Scientist: This site on the NrdH-like glutaredoxin from Tinytimothyvirus mixes hydrophobic side chains with amides and charges of both signs. How does a nanobody cover the greasy parts while satisfying the polar groups beside them?

The target sequence: MNDPIILWSKPVCQQCYMVKRLLIKELDGREGVDREDTMALWNTLIREGKVVEYDITAPENADQLEYFKKLGYLSAPITEYHGSATPGFNVAELKDKANAWKTHNVV

The starting nanobody: QWQLVESGGGLVQAGGSLRLSCTASGFIDRISAMGWYRQTAGNEREWVAFITTDGDLFYADSVKGRFTISRDNAKNTVYLQMNSLKPEDTAVYYCAAILRGSTEPSWGQGTPVTVSS

Structure prediction before any mutation:
Amino acid sequence: MNDPIILWSKPVCQQCYMVKRLLIKELDGREGVDREDTMALWNTLIREGKVVEYDITAPENADQLEYFKKLGYLSAPITEYHGSATPGFNVAELKDKANAWKTHNVV
Amino acid sequence: QWQLVESGGGLVQAGGSLRLSCTASGFIDRISAMGWYRQTAGNEREWVAFITTDGDLFYADSVKGRFTISRDNAKNTVYLQMNSLKPEDTAVYYCAAILRGSTEPSWGQGTPVTVSS
Repeated sequence: MNDPIILWSKPVCQQCYMVKRLLIKELDGREGVDREDTMALWNTLIREGKVVEYDITAPENADQLEYFKKLGYLSAPITEYHGSATPGFNVAELKDKANAWKTHNVV
Repeated sequence: QWQLVESGGGLVQAGGSLRLSCTASGFIDRISAMGWYRQTAGNEREWVAFITTDGDLFYADSVKGRFTISRDNAKNTVYLQMNSLKPEDTAVYYCAAILRGSTEPSWGQGTPVTVSS
């Protein structure tokens, strides 16, 4: 079982939505017809174990927020896979993480 | 050091068309995506359309089918073709660039678009 890609998001986050759309396309080759459909596709990725989403502003994640701030990552979105974090909407790094998930890195 | 320069705004009748352009200069190898936000008085900026360096296209629902974003790679310029314009498209349109590692867009100066009926 492959570990999911982790998305740290926040409420009202336009770049988080862009990250979700990119990951949906890279992981399943699909594109939502509107925001509601896009979120349904995102929830499908969650149910399939490909991604997981946490709200970085939620009180239970305060330690994680402080950790990211110490690294210089001051706001959502932050995308993690296998200990590597991508702040913001970085297309190349996000595609690399999706590809790593798909190829089931065997080291 | 680097800049986003937008142009092409103006006054147009409902149903008309405008073409906006935005040229990036400076640290262009750091750009992950370019596109457009817009803002009406008293409201937050809302995203409109973005194109990634790999050519992926993102549109807000309110503009799908009417607006087309494109890129001239040789000129580091993105274009927003706005067709079938409506009075609700009236806003200041801001070119925006999303840089690698940044969680905030970099902004141009804005170009006003007014759609009259």

Colleague: The structures and binding outcomes here are all a model's predictions, with nothing measured experimentally. Numbering runs sequentially along each chain, without an antibody scheme. At the start, all three binder CDR loops meet target F89, while framework residues reach target Q14 and the stretch from V33 to R35.

Scientist: What does G101->W in the binder's CDR3 do?

Colleague: Predicted binding is weaker. The glycine only grazes target P87 and N90, and with tryptophan the model cannot place the binder reliably. The loop may need glycine's small size or backbone freedom, so G101 stays.

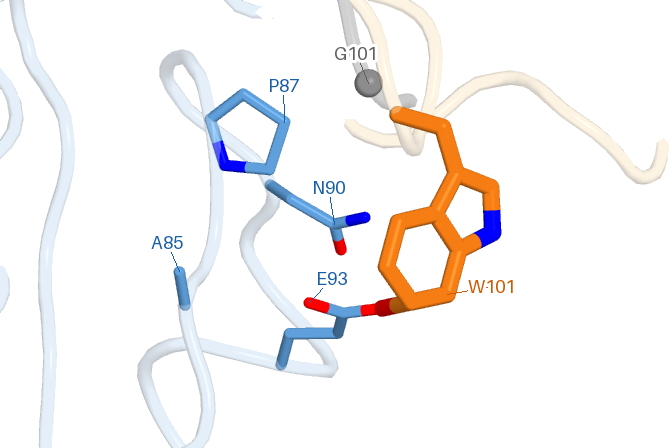
G101->W near target A85, P87, N90 and E93, with the old residue gray, the new one orange and target residues blue. Each close-up shows one of several predicted models, with close polar atoms joined by dashes; the text counts only contacts that most of the models share.

Scientist: And T52->W in CDR2, together with E104->S in CDR3?

Colleague: This candidate is less likely to bind, by the model. Binder T52 rests against target F89 and V91, while E104 hardly reaches target Q15 and S75. The mutant has no dependable pose. Crowding by tryptophan is plausible, but either mutation could be responsible.

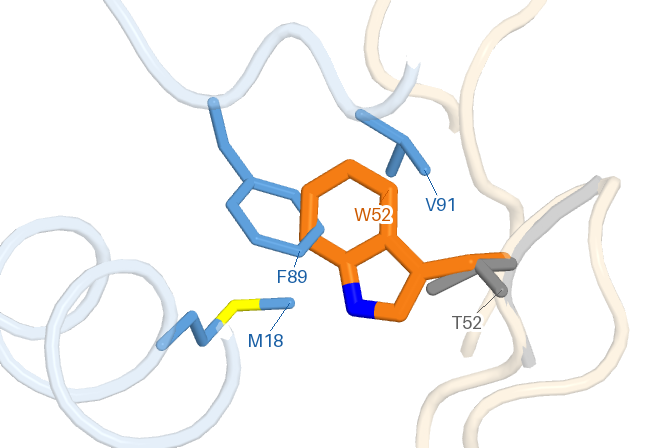
T52->W, overlaid on the earlier pose, with target M18, F89 and V91.

Scientist: What about L57->F in CDR2?

Colleague: Predicted binding is essentially unchanged. Leucine brushes target R21 and E31, and phenylalanine finds no lasting partner, so its ring seems to add nothing. A backbone hydrogen bond from binder R45 to target Q14 disappears without evident cost.

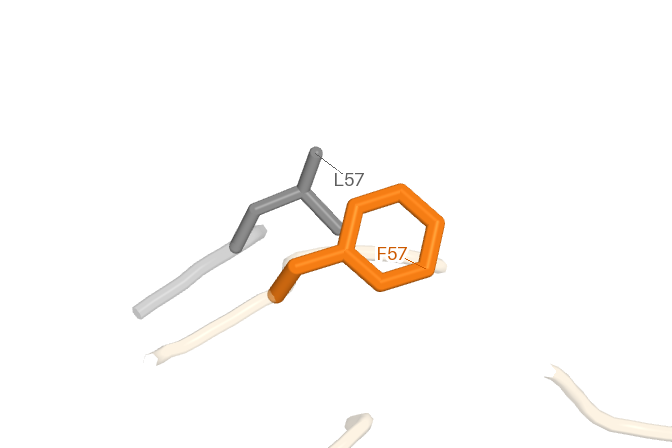
L57->F, with no target residue close enough to draw.

Scientist: Suppose T52->Y in CDR2 comes with I98->F in CDR3.

Colleague: The pair reduces predicted binding. Binder T52 originally meets target F89 and V91, and I98 lies against target Q15, M18 and F89. With both rings added, the binder's placement becomes uncertain. This patch may lack room for them, though their effects cannot be separated.

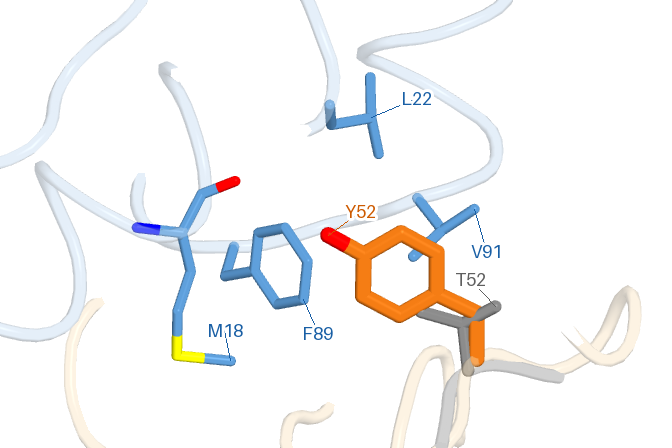
T52->Y with target M18, L22, F89 and V91.

Scientist: How does R100->Q in CDR3 fare?

Colleague: It is about as likely to bind, by the model. Glutamine leans on target N90 as arginine does, suggesting that this contact needs no positive charge. Binder R45 again loses its bond to target Q14. The starting nanobody remains the best design so far.

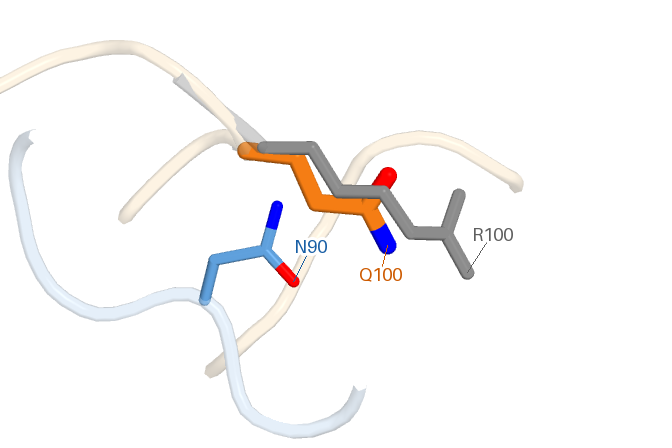
R100->Q beside target N90.

Scientist: What happens with R100->T and P105->D, both in CDR3?

Colleague: Predicted binding is stronger, and this becomes the best design so far. Threonine keeps the contact with target N90. Where proline only skims target Q15, aspartate forms a hydrogen bond, a natural pairing of carboxylate and amide. Elsewhere, binder K64 no longer sits near the like charge of target R21, although binder D61 now has a like-charge encounter with target D34. This candidate alone cannot apportion the credit.

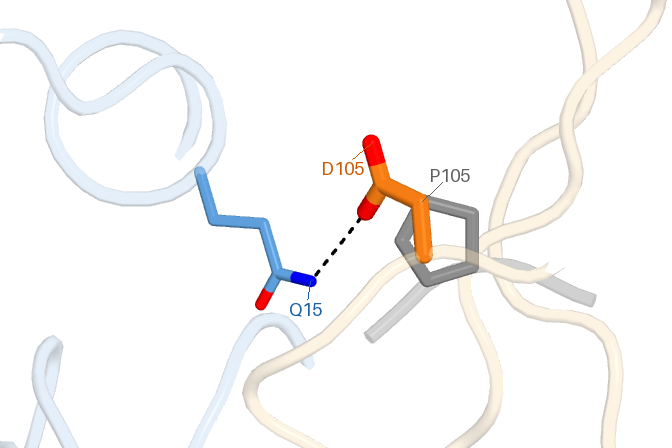
P105->D beside target Q15.

Scientist: With those carried forward, what does E104->D in CDR3 do?

Colleague: It weakens predicted binding. Both acids make only glancing contact with target Q15, so the local contacts do not explain it. Binder K64 is again close to target R21, and that repulsion may contribute.

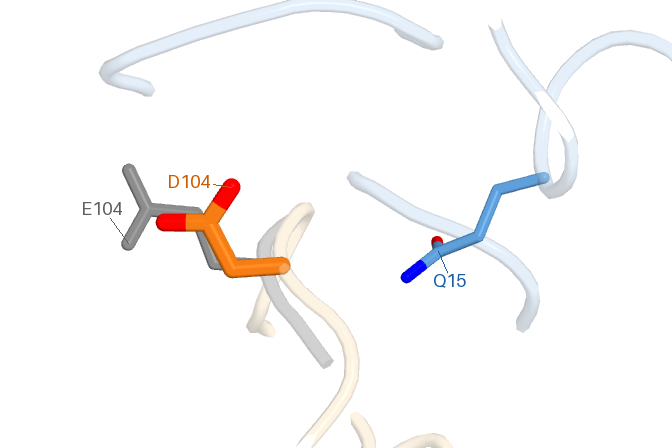
E104->D near target Q15.

Scientist: And D54->V in CDR2?

Colleague: Predicted binding is reduced. The aspartate lies against target V91 and forms a salt bridge with target K95, whereas the valine candidate has no reliable placement. Valine could offer hydrophobic contact but cannot pair with a lysine's charge, which may be the cost.

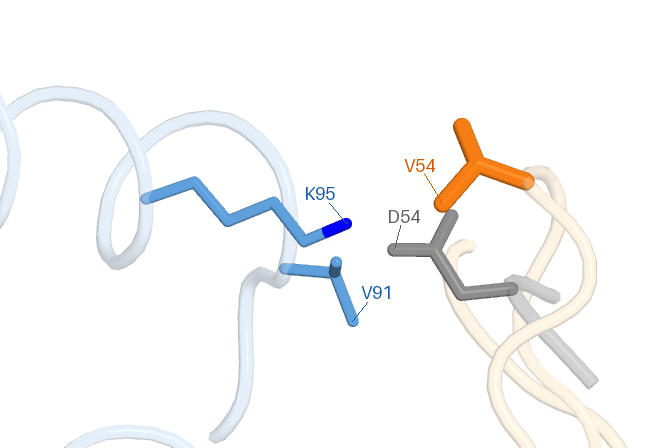
D54->V with target V91 and K95.

Scientist: What comes of I98->N in CDR3?

Colleague: Predicted binding is far weaker. Isoleucine covers target Q15, M18 and F89, and with asparagine the model finds no convincing complex. An amide is costly to strip of water, so it probably makes a poor neighbour for methionine and phenylalanine.

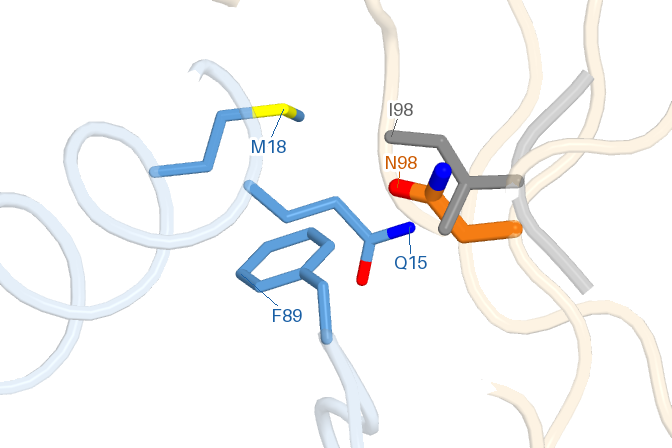
I98->N with target Q15, M18 and F89.

Scientist: How about T100->A in the same loop?

Colleague: Predicted binding holds about level, and T100 stays. Alanine retains just a trace of threonine's contact with target N90, which suggests that this contact contributes little.

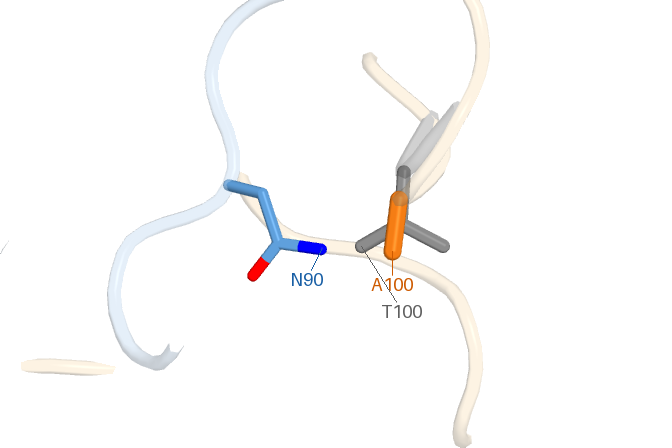
T100->A beside target N90.

Scientist: And T103->L, also in CDR3?

Colleague: By the model, that candidate is less likely to bind. Threonine nestles against target loop residues S75, A76 and P87, while leucine leaves the pose in doubt. It may be too long for the space, or the site may prefer a partly polar side chain.

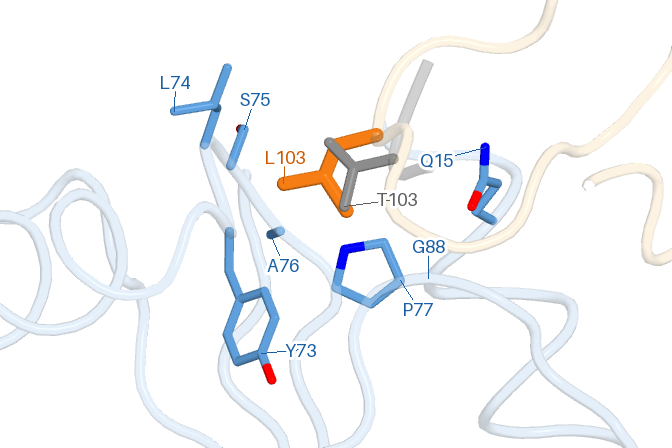
T103->L among target Q15, Y73, L74, S75, A76, P77 and G88.

Scientist: What does T100->L do in CDR3?

Colleague: There is no appreciable change in predicted binding, so threonine is retained. Leucine also rests on target N90, while binder D56 loses its salt bridge to target K25. Position 100 appears to accept quite different side chains.

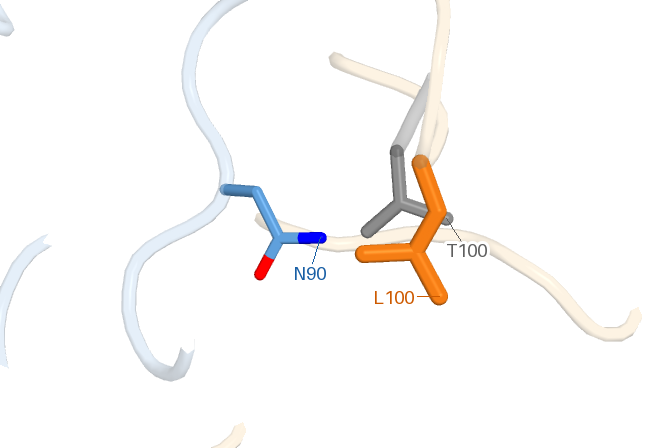
T100->L beside target N90.

Scientist: Next door, what about G101->I?

Colleague: Predicted binding drops sharply. Glycine scarcely meets target P87, so lost contact hardly explains why the mutant cannot be placed with confidence. Since tryptophan also does poorly, I infer that the loop needs either clearance or a backbone shape that glycine adopts easily.

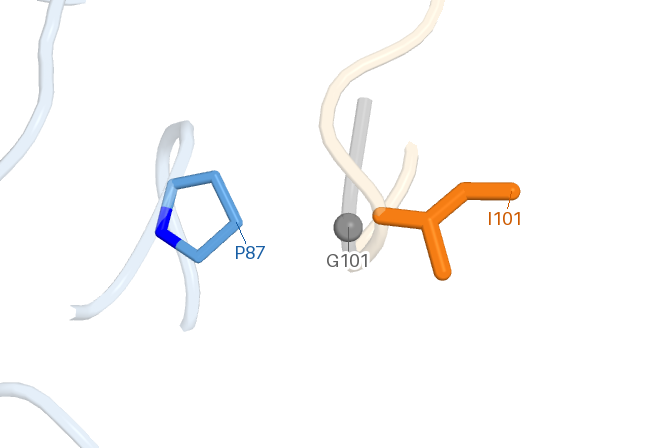
G101->I, overlaid on the earlier pose, with target P87.

Scientist: Over in CDR1, how does S32->L fare?

Colleague: It lowers predicted binding. Serine forms a hydrogen bond to the backbone of target F89, and the leucine candidate has no trustworthy pose. A hydrocarbon side chain cannot supply that bond, which probably matters here.

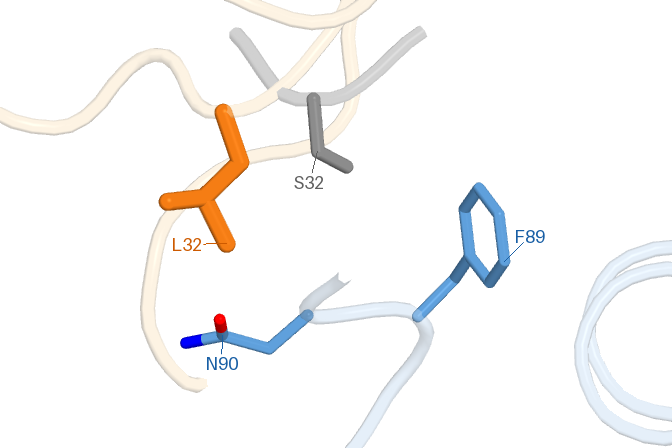
S32->L with target F89 and N90.

Scientist: What if D105->P restores the original proline in CDR3?

Colleague: Predicted binding is weaker, so D105 stays. The hydrogen bond to target Q15 goes, and proline makes no consistent contact. Binder I98 also loses its contact with that glutamine, and binder K64 returns near target R21. Because T100 is untouched, this candidate isolates a benefit from the aspartate.

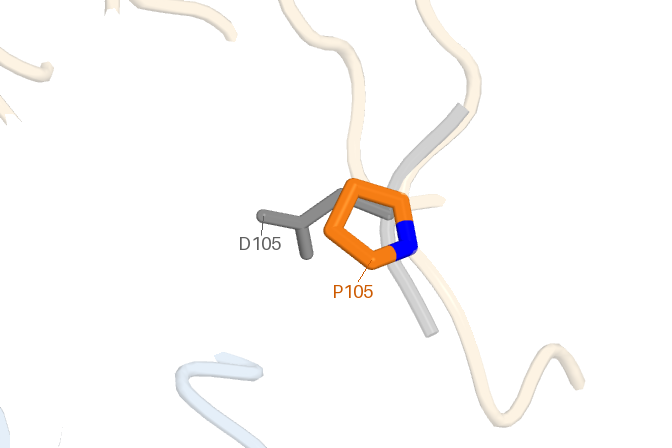
D105->P, with the old binder overlaid on the new pose and no target residue close enough to draw.

Scientist: And S32->N in CDR1?

Colleague: Predicted binding is improved, making this the best design so far. Serine's bond to the backbone of target F89 gives way to one with the backbone of target V91, and asparagine also settles against target F89 and N90. It is similar in size to leucine, so the advantage seems to lie in combining extra reach with hydrogen bonding.

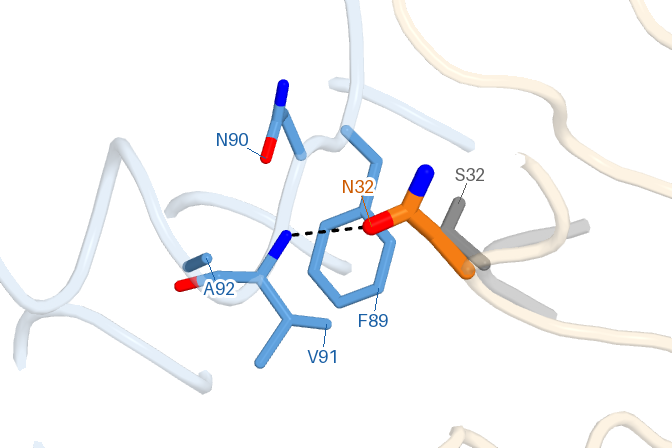
S32->N with target F89, N90, V91 and A92.

Scientist: Keeping N32, what do F50->L and D56->R do together in CDR2?

Colleague: They reduce predicted binding. Leucine preserves the contact with target M18. Arginine trades aspartate's salt bridge to target K25 for one to target E26 and touches target L22, but brings its positive charge near target K95. Binder D54 gains contact with target V91, while binder A33 and T103 lose target F89 and P87, respectively. Repulsion and lost packing may outweigh the gains, though neither mutation can be blamed alone.

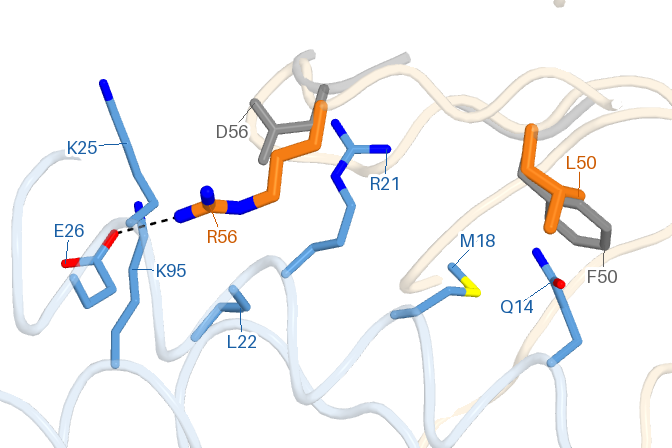
D56->R and F50->L with target Q14, M18, R21, L22, K25, E26 and K95.

Scientist: What about T100->R with D105->P, restoring the starting CDR3?

Colleague: That candidate is far less likely to bind, by the model. Beforehand, binder T100 just brushes target N90 and D105 bonds to target Q15. Afterwards, no pose is convincing. Losing aspartate fits the single reversal, but the contacts do not explain why the fall is so large.

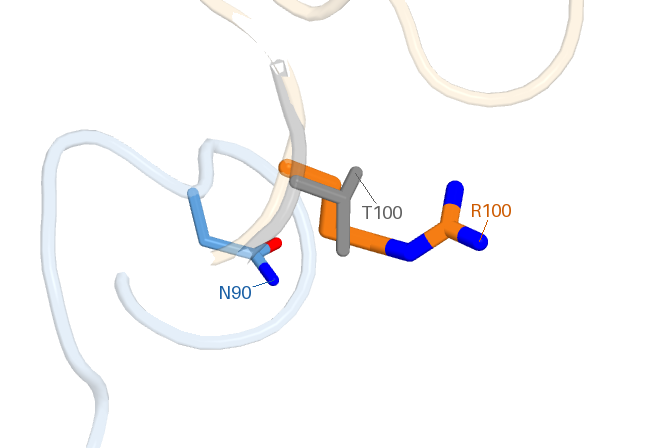
T100->R beside target N90.

Scientist: How does F58->D in CDR2 turn out?

Colleague: Predicted binding is far stronger, and the mutation is kept. Phenylalanine lies against target Y17, M18 and R21. Aspartate gives up M18, but forms a hydrogen bond with Y17 and a salt bridge with R21 while still resting against it. Binder F50 also gains contact with target Y17, and binder D54 with target V91. Satisfying the tyrosine and arginine apparently outweighs the costs: binder D54 nears the like charge of target E26, binder D56 loses its bridge to target K25, and binder L57 loses a backbone hydrogen bond to target R21.

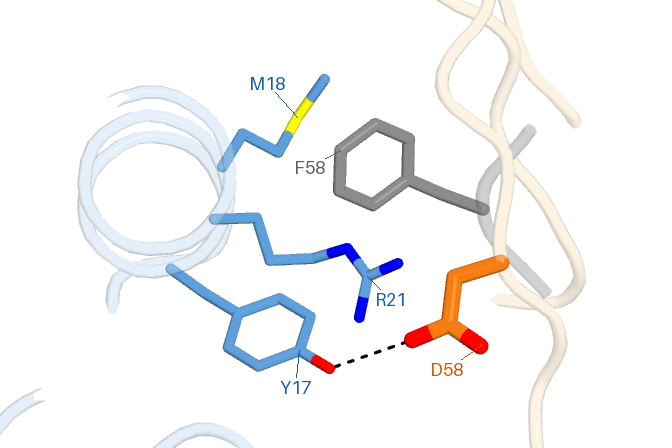
F58->D with target Y17, M18 and R21.

Scientist: Which design is best overall?

Colleague: The one carrying S32->N, F58->D, R100->T and P105->D. Its predicted binding is far stronger than the starting nanobody's, and the model is confident of its interface.

Its sequence: QWQLVESGGGLVQAGGSLRLSCTASGFIDRINAMGWYRQTAGNEREWVAFITTDGDLDYADSVKGRFTISRDNAKNTVYLQMNSLKPEDTAVYYCAAILTGSTEDSWGQGTPVTVSS

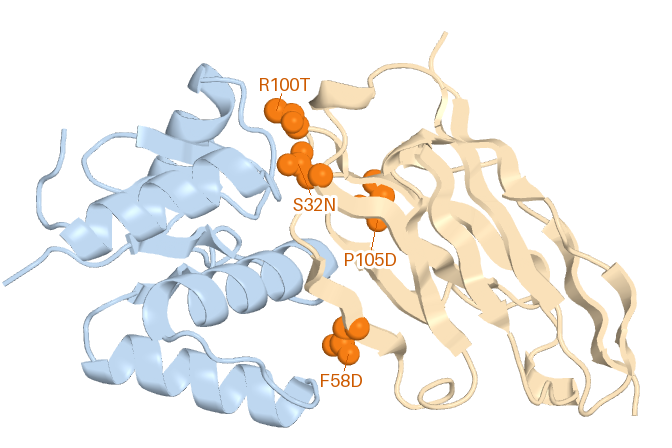
The whole final complex, with the target pale blue, the binder pale orange and side chains that differ from the start as orange spheres.

Scientist: So what does this target want from a binder?

Colleague: The predictions favor a compact hydrophobic centre with matched polar partners around it. Binder I98 covers target M18 and F89, with A33, F50 and T52 alongside. Around them, binder position 58 favors aspartate facing target Y17 and R21, position 105 an aspartate that bonds to target Q15, and position 32 an asparagine that reaches the target backbone. Binder D56 also pairs with target R21 in the final complex. Aspartate is preferred to valine at binder position 54, although it ends up touching target V91 and K95 without a salt bridge.

In CDR3, the predictions favor keeping G101, T103 and E104, while position 100 is permissive. They argue against asparagine at 98, leucine at 32 or 103, and bulk at 101. Large rings at 52 and arginine at 56 look unfavorable too, though that evidence comes only from paired mutations.